Substitutions in a nanobody designed against a bacterial ribonuclease P protein

The binder covers a surface of the target where strands and neighbouring helices present a small hydrophobic patch among many lysines and arginines. The target is the protein component of ribonuclease P from Bacteria candidate phyla, and the binder is a 122-residue nanobody. Every structure and binding outcome described here is computed rather than measured.

Target sequence: MLPQKYCLKRKKDFQRAIQRGRKIEKDFLVLKFFKNSLKTTRIGFVVSQKVSKKASSRNKIKRRLREIIKINLPDLKPGYDLIFFTKKGIIEKNFWEIKEVVGQILKEAKIISR

Starting design: EVQLVESGGGVVQPGGSLRLSCAASGFTISGYELYWYRQAAGIERELIASILGDVLIEYVDSVKGRFTISRDNSENTMYLQMNSLRAEDTGLYYCAAEEYIDPFPDGDITYWGQGTLVTVSS

A model of the two together, with the target as the first chain:
């Protein structure tokens, strides 16, 4: 799983990034990101009921997204709060398709070092 | 006491319009993703529209272009503007709220309304 220091947890930090963050939308994902005052980047994931009524399906998607972010961790710039939101179309996507879109979003947000 | 109360349902002719309201009490809607569901007789409840702050609004194809979901945080109320109504839009319309945080394992719908009936008939 994603190491604890990279996890966005507090409701107020979610709300701040949602309200004040910049938005990038690609295909089945939306990123909201906000420059925080910390030394580390924190990541949160929202997979809501519209994607699937089954909690097990939503949790599989969250797990997959966390693994994809873990792969990108060495290259992420520090000091951002990131929240990924999913559109209902993500349920039909394989790991490769999700990884590709995450990579495109991170590049467009300019929060990847390379 | 936490409540979601729908209103604005009624009988309308095909092609007509209705505006549904979902008033929340006991919590503030700003921290929630909000939904409209509908249920026709003998059919499973269907998600038809969702709104997540200023991040994302989504509709099922059958209502896209005809229905508009919106929210007014100052009134603590969500709305569904329904235009160009059809007989197949007849049903019981529910609002629902889901807190948008990152629980793992995942959470569920936090609050449900009681429903308001919409009948489209000539």
């Amino acid at each position: 799983m994603l190491p604890q220091k990279y996890c966005l947890k507090r409701k107020k930090d979610f709300q701040r990034a949602i309200q004040r963050g910049r938005k990038i939308e690609k295909d089945f994902l939306v990123l909201k990101f906000f420059k925080n005052s910390l030394k580390t980047t924190r990541i949160g994931f929202v997979v809501s009921q519209k994607v699937s009524k089954k909690a097990s399906s939503r949790n599989k998607i969250k797990r997959r997204l966390r693994e994809i972010i873990k792969i990108n961790l060495p290259d992420l710039k520090p000091g951002y709060d990131l929240i990924f939101f999913t559109k209902k179309g993500i349920i039909e996507k394989n790991f490769w398709e999700i990884k590709e879109v995450v990579g495109q979003i991170l590049k467009e947000a300019k929060i990847i070092s390379r | 006491e936490v409540q979601l109360v729908e209103s604005g349902g009624g009988v309308v002719q095909p092609g007509g319009s209705l505006r549904l309201s979902c008033a929340a009490s006991g919590f503030t809607i700003s921290g929630y993703e909000l939904y409209w569901y509908r249920q026709a007789a003998g059919i499973e409840r269907e998600l038809i529209a969702s709104i997540l702050g200023d991040v994302l609004i989504e509709y099922v194809d059958s209502v896209k272009g005809r229905f508009t979901i919106s929210r007014d945080n100052s009134e603590n109320t969500m709305y569904l503007q329904m235009n160009s109504l059809r007989a197949e839009d007849t049903g019981l319309y529910y609002c629902a709220a889901e807190e948008y945080i990152d629980p793992f394992p995942d959470g569920d719908i936090t609050y449900w309304g009681q429903g308001t009936l919409v009948t489209v008939s000539s």

Numbering is sequential along each chain and follows no antibody scheme. In the starting model, binder CDR2 lies against target Val30, Lys32 and Phe85, while binder Glu33, Tyr35, Glu58 and Glu98 surround the target segment from Ser48 to Lys50. The long CDR3 also reaches target Lys11 and a basic stretch bearing Arg58, Lys62 and Arg66. Each design is made from, and compared with, the best design so far.

Introduced into the binder, E99Y gives a predicted affinity that is essentially conserved. Glu99 in CDR3 forms a salt bridge with target Lys11, whereas tyrosine only grazes that residue. Other CDR3 contacts also lapse, including the salt bridge from binder Asp106 to target Arg58, which suggests that neither ion pair is indispensable. The starting design is retained.

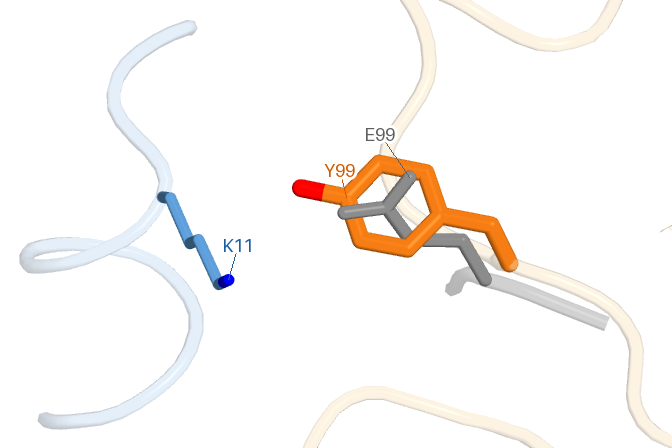
E99Y is shown beside target Lys11, with the old side chain in gray, the new one in orange and the target in blue. These views use one predicted model apiece and draw its polar contacts as dashes; the description keeps to bonds found in a majority of the models.

In silico, V55Y+D108L should greatly lower affinity for the target. Val55 in CDR2 rests against target Val30, Lys32 and Phe85 and makes a backbone hydrogen bond to Lys23, while Asp108 in CDR3 hydrogen-bonds to target Gln49. The variant cannot be placed reliably on the target. Tyrosine may be too large for the valine's site, and a leucine side chain cannot hydrogen-bond, but the two effects are not separable. Neither substitution is kept.

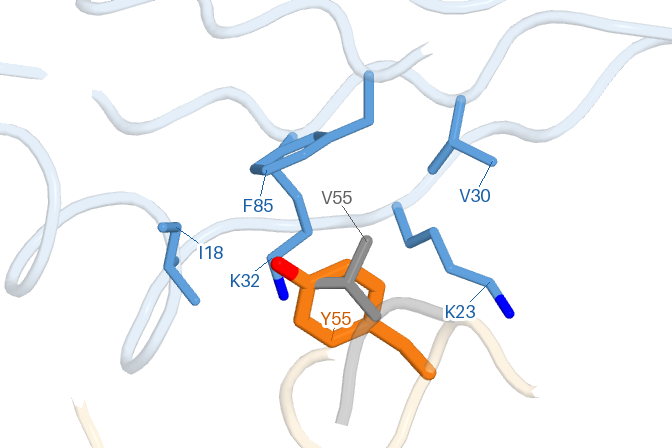
V55Y is shown with target Ile18, Lys23, Val30, Lys32 and Phe85.

Checked in silico, E58Q+D108L looks like a severe downgrade. Glu58 in CDR2 lies against target Lys50 and Lys87 and forms a salt bridge with the former. Glutamine preserves its shape but removes the charge, and the variant has no dependable binding mode. Giving up two acidic groups is plausibly costly against so basic a surface, although D108L, shared with the previous design, could account for both results. The pair is discarded.

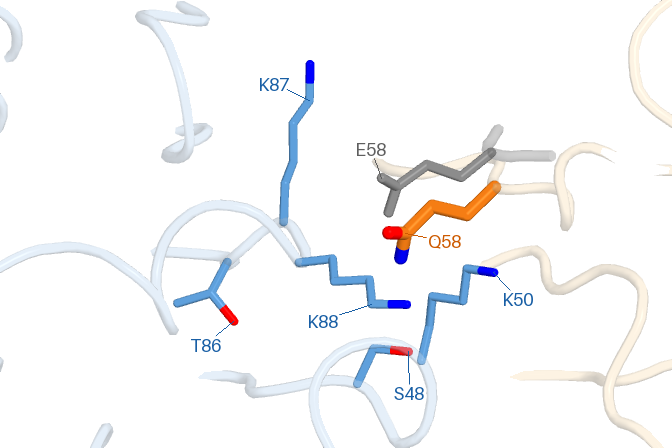
E58Q is shown with target Ser48, Lys50, Thr86, Lys87 and Lys88.

On its own, E33M gives a predicted affinity that is severely compromised. Glu33 in CDR1 hydrogen-bonds to target Ser48 and pairs with Lys50. Methionine has a similar reach but is uncharged and a poor hydrogen-bond partner, and no convincing complex is obtained. Because nothing else is altered, the result points directly to this position, probably to its carboxylate. Glu33 stays.

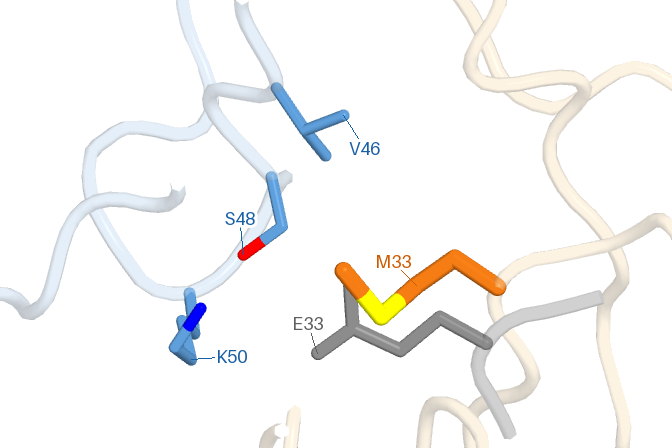
E33M is shown with target Val46, Ser48 and Lys50.

By computation, E33Q+V55Q should sharply lower affinity. Glutamine at binder position 33 could in principle still hydrogen-bond to target Ser48, but cannot form the salt bridge with Lys50. At position 55, it brings a polar amide to a site where valine meets target Val30 and Phe85. Either change could be responsible, and the modelled orientation is too uncertain to say more. The starting design remains the best design so far.

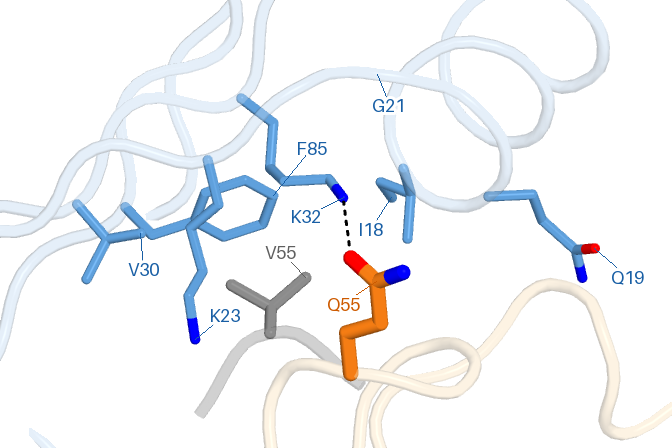
V55Q is shown among target residues including Ile18, Lys23, Val30, Lys32 and Phe85.

Introduced together, D54I+D102N give a modelled affinity that is much reduced. Asp54 in CDR2 forms a salt bridge with target Lys32. Asp102 in CDR3 contacts target Phe14 and Phe45, hydrogen-bonds to the Phe45 backbone and pairs with Lys62 and Arg66. The variant has no trustworthy placement, so its contacts are unknown. Both charges are removed, and isoleucine also leaves Lys32 without a polar partner at this position, which may contribute. The design is set aside.

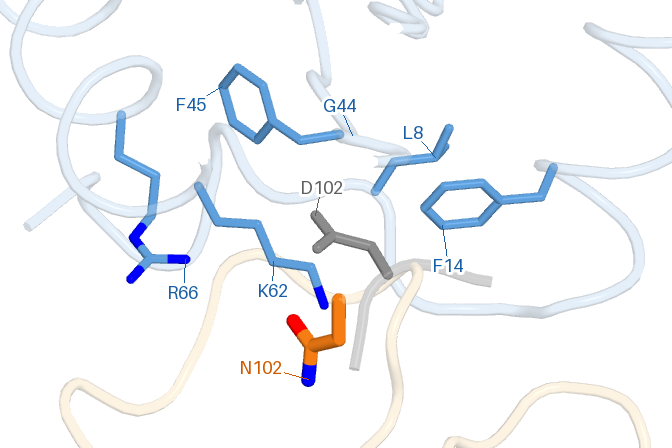
D102N is shown with target Leu8, Phe14, Gly44, Phe45, Lys62 and Arg66.

In silico, Y35W+G107Y should lower affinity for the target. Tyr35 in CDR1 hydrogen-bonds to target Ser48, and the backbone of Gly107 in CDR3 bonds to target Arg58. Tryptophan lacks the tyrosine hydroxyl and needs more room, while replacing glycine may restrict the conformations open to the loop. The decline is clear, though milder than for the preceding design, and no reliable complex is available to test either explanation. Neither change is carried forward.

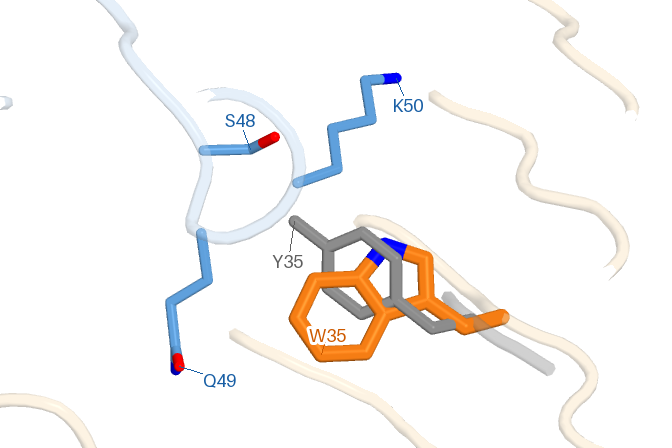
Y35W is shown with target Ser48, Gln49 and Lys50.

Assessed computationally, E98P+D102F looks like a major downgrade. Glu98 in CDR3 sits against target Ser48 and Gln49 and hydrogen-bonds to the Gln49 backbone. Proline cannot reproduce that bond and may distort the base of the loop, while phenylalanine at binder position 102 offers no polar group to the target backbone. The prediction does not settle on a credible arrangement, and the pair is rejected without either member being singled out.

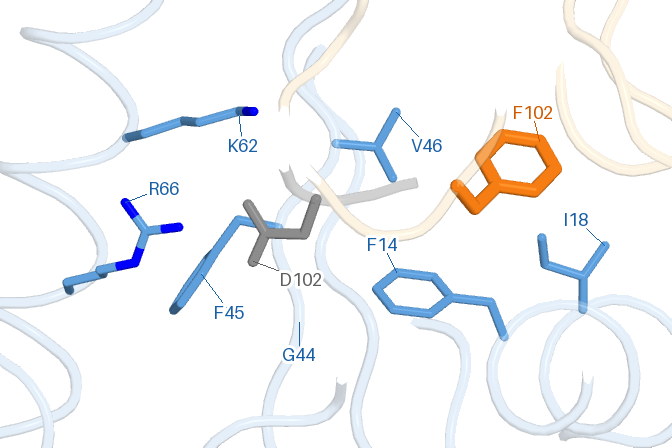
D102F is superimposed on the earlier design's pose, near target residues including Phe14, Phe45, Lys62 and Arg66.

With D54G+F104L, predicted affinity is heavily compromised. Glycine removes the binder side chain that pairs with target Lys32 and may loosen CDR2. Phe104 in CDR3 lies across target Met1, Asn59, Lys62 and Arg66, where leucine would offer a smaller, nonaromatic surface. These explanations are tentative, since the variant cannot be positioned with confidence. The starting design is again retained.

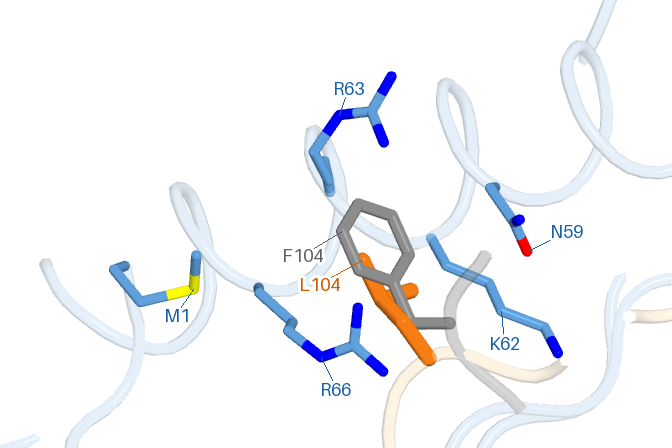
F104L is shown with target Met1, Asn59, Lys62, Arg63 and Arg66.

In silico, D54N+D102R should raise affinity for the target. Binder Asn54 exchanges the salt bridge with target Lys32 for a hydrogen bond and adds another to the backbone of Ile18. Binder Arg102 gives up the aspartate's interactions, including its salt bridges, and hydrogen-bonds to the backbone of target Val47, despite lying near the like charges of Arg58 and Lys62. Elsewhere, binder Phe104 gains contact with target Arg63, while binder Tyr35 and Asp108 lose their hydrogen bonds to Ser48 and Gln49, respectively.

An amide can both donate and accept hydrogen bonds, which may explain why asparagine suits position 54 when designs bearing isoleucine or glycine there fare poorly. A negative charge is evidently not obligatory at position 102, but whether arginine helps or is merely tolerated is unresolved. Both substitutions are carried forward in the new best design so far.

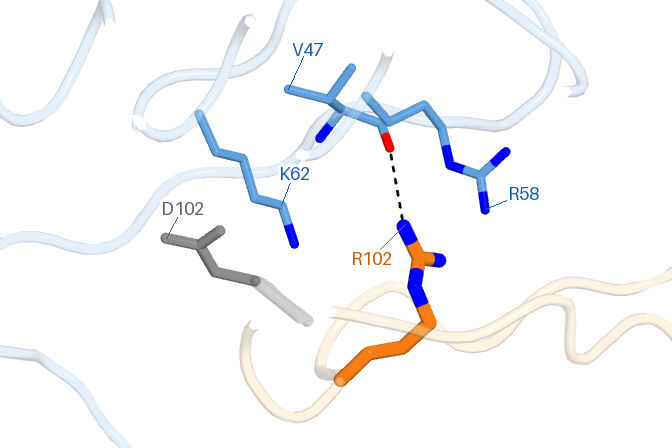
D102R is shown with target Val47, Arg58 and Lys62, with the old binder superimposed on the new pose.

Checked against this new background, V55M+L56W looks like a steep downgrade in predicted binding. Binder Val55 now nestles among target Ile18, Val30, Lys32 and Phe85, and its neighbour Leu56 touches target Lys87. Both replacements are hydrophobic, yet no well-defined complex results. Taken with the tyrosine and glutamine designs, this suggests that position 55 favors a compact nonpolar side chain, although it is never varied alone. Val55 and Leu56 are kept.

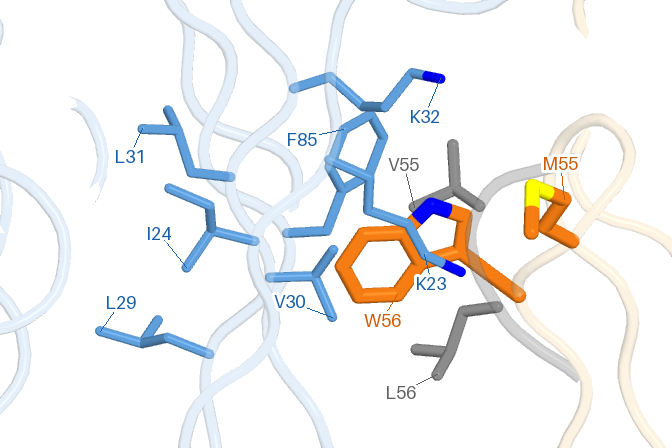
V55M+L56W is superimposed on the earlier design's pose, near target residues including Lys23, Val30, Lys32 and Phe85.

Introduced into the binder, L52R+E98L gives a computed affinity that is greatly diminished. Leu52 in CDR2 makes a nonpolar contact with target Phe85, and arginine would bring a long, positively charged side chain to an already basic surface. Leucine at binder position 98 lacks the carboxylate that presumably secures the hydrogen bond to the target Gln49 backbone. The variant's placement is too doubtful to distinguish these possibilities, and it is dropped.

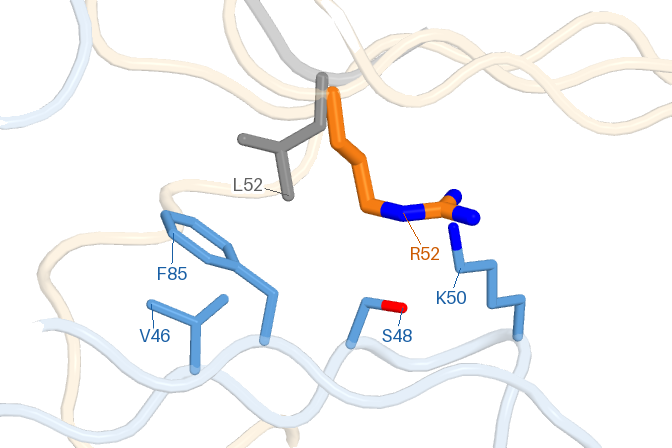
L52R is superimposed on the earlier design's pose, with target Val46, Ser48, Lys50 and Phe85.

In silico, G31I+D106P should not appreciably alter affinity. Gly31 in CDR1 makes only marginal contact with target Gln15, and isoleucine packs against it more fully. In CDR3, Asp106 forms salt bridges with target Arg58 and Lys62 and a backbone hydrogen bond to Asn59, whereas proline simply rests against Asn59. Binder Arg102 loses both its bond to target Val47 and its proximity to Arg58. Gains and losses may cancel, or these contacts may contribute little. The best design so far is unchanged.

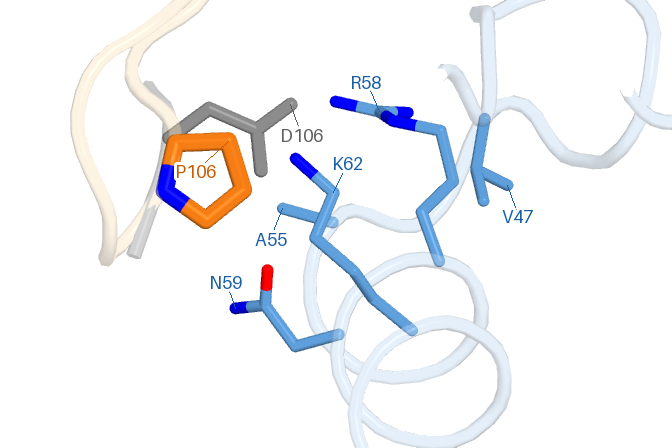
D106P is shown with target Val47, Ala55, Arg58, Asn59 and Lys62.

When modelled, E33G+L52G looks like a large downgrade. The substitutions delete the binder carboxylate that engages target Ser48 and Lys50, along with the aliphatic side chain that covers Phe85. No reliable binding geometry remains. The result agrees with the sensitivity of position 33 seen with E33M, so it says little about Leu52 independently. Neither glycine is adopted.

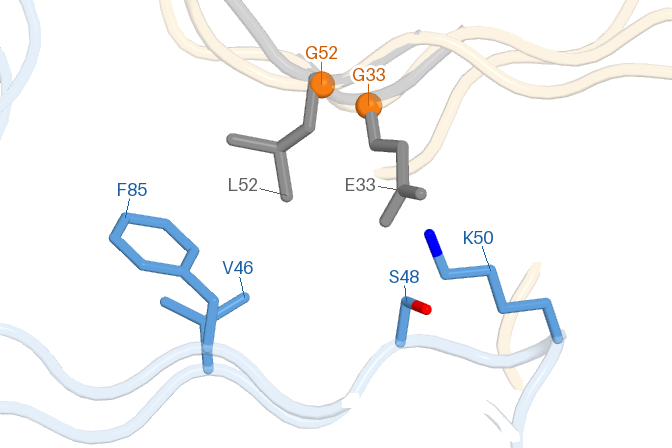
E33G+L52G is superimposed on the earlier design's pose, with target Val46, Ser48, Lys50 and Phe85.

Introduced together, G31Q+L52F give a predicted affinity that is compromised. Binder Gln31 packs against target Gln15, which glycine scarcely reaches, and Phe52 keeps the contact with target Phe85 while extending to Ile18. Binder Arg102 loses its hydrogen bond to target Val47, but the same loss accompanies G31I+D106P without a net penalty. The contacts therefore do not explain the decline, and additional packing is no guarantee of a better design. The pair is not kept.

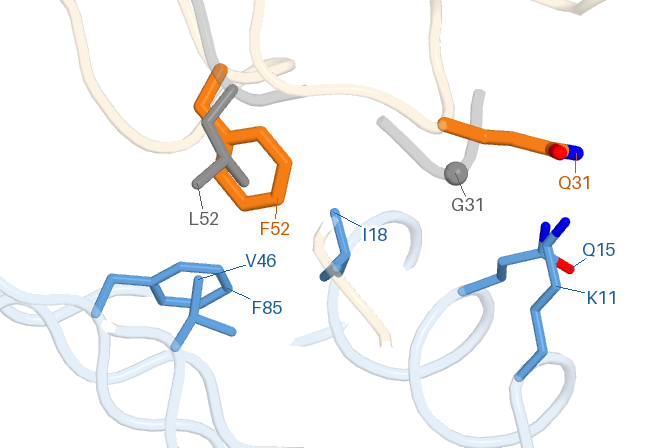
G31Q+L52F is shown with target Lys11, Gln15, Ile18, Val46 and Phe85.

In silico, F104Y should leave affinity about the same. Like phenylalanine, the binder tyrosine lies against target Asn59, Lys62 and Arg66, and it replaces packing against Arg63 with a hydrogen bond. That bond may do little more than repay the cost of stripping water from the polar groups involved. Phe104 is retained.

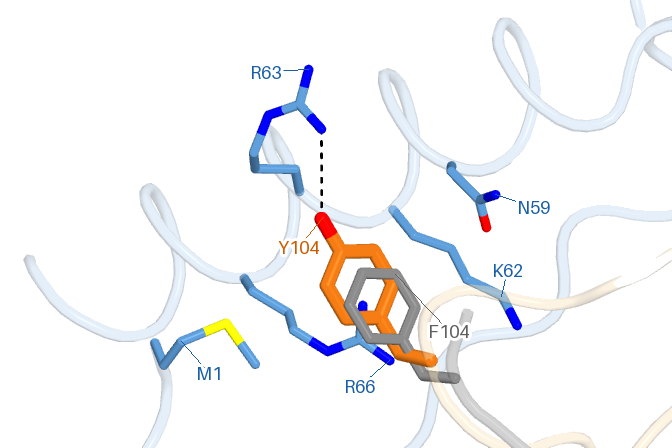
F104Y is shown with target Met1, Asn59, Lys62, Arg63 and Arg66.

Checked in silico, E99D looks like an upgrade. Aspartate keeps the salt bridge to target Lys11 with a side chain shorter by one methylene. Farther along CDR3, binder Arg102 loses its bond to target Val47 and its close approach to Arg58, and binder Phe104 parts from target Asn59. The shorter acid may form the ion pair with less loss of flexibility, or let the loop settle differently, but the contacts alone do not establish a cause. This substitution is carried forward.

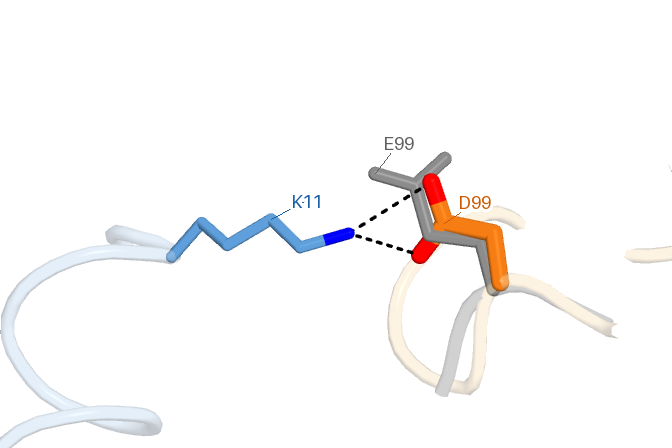
E99D is shown beside target Lys11.

The best design overall carries D54N+E99D+D102R and is predicted to bind far better than the starting design, with moderate confidence in the modelled interface.

Final design: EVQLVESGGGVVQPGGSLRLSCAASGFTISGYELYWYRQAAGIERELIASILGNVLIEYVDSVKGRFTISRDNSENTMYLQMNSLRAEDTGLYYCAAEDYIRPFPDGDITYWGQGTLVTVSS

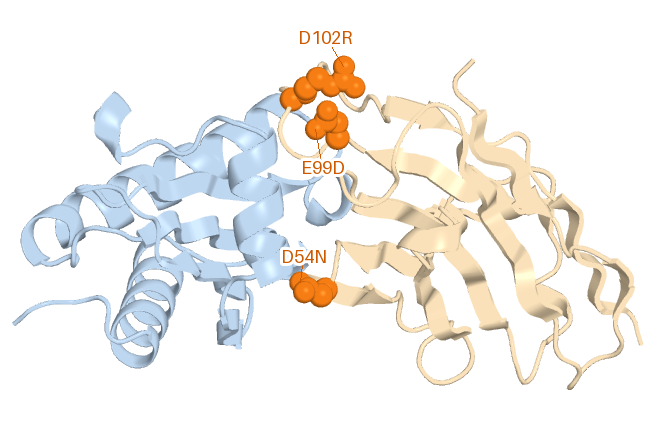
The whole final complex is shown with the target in pale blue, the binder in pale orange and the side chains of D54N+E99D+D102R as orange spheres.

The predictions favor a binder that surrounds target Ser48, Gln49 and Lys50 with acidic and hydrogen-bonding groups. Binder Glu33 has the most direct support, since replacing it alone is very damaging. Glu58 shares the pairing with target Lys50, Glu98 bonds to the Gln49 backbone, and in the final model binder Tyr35 and framework Tyr37 bond to Ser48 and Gln49, respectively. On the hydrophobic patch formed by target Ile18, Val30 and Phe85, the predictions favor the modest aliphatic side chains of binder Leu52 and Val55, with polar Asn54 alongside to link target Lys32 and the Ile18 backbone. These CDR2 preferences are inferred from paired substitutions.

In CDR3, aspartate at position 99 is the preferred partner for target Lys11, while binder Tyr100 covers target Ile18 and Val46 and binder Ile101 meets Lys11 and Phe14. Positions 102, 104 and 106 each accept a change in at least one design and are not among the principal contacts of the final model. The predictions argue against removing the acids around target Ser48 and Lys50, enlarging the hydrophobic side chains of CDR2, or leaving position 54 without a polar side chain. Although the target is strongly basic, they favor negative charge at particular binder positions over simply having as much of it as possible.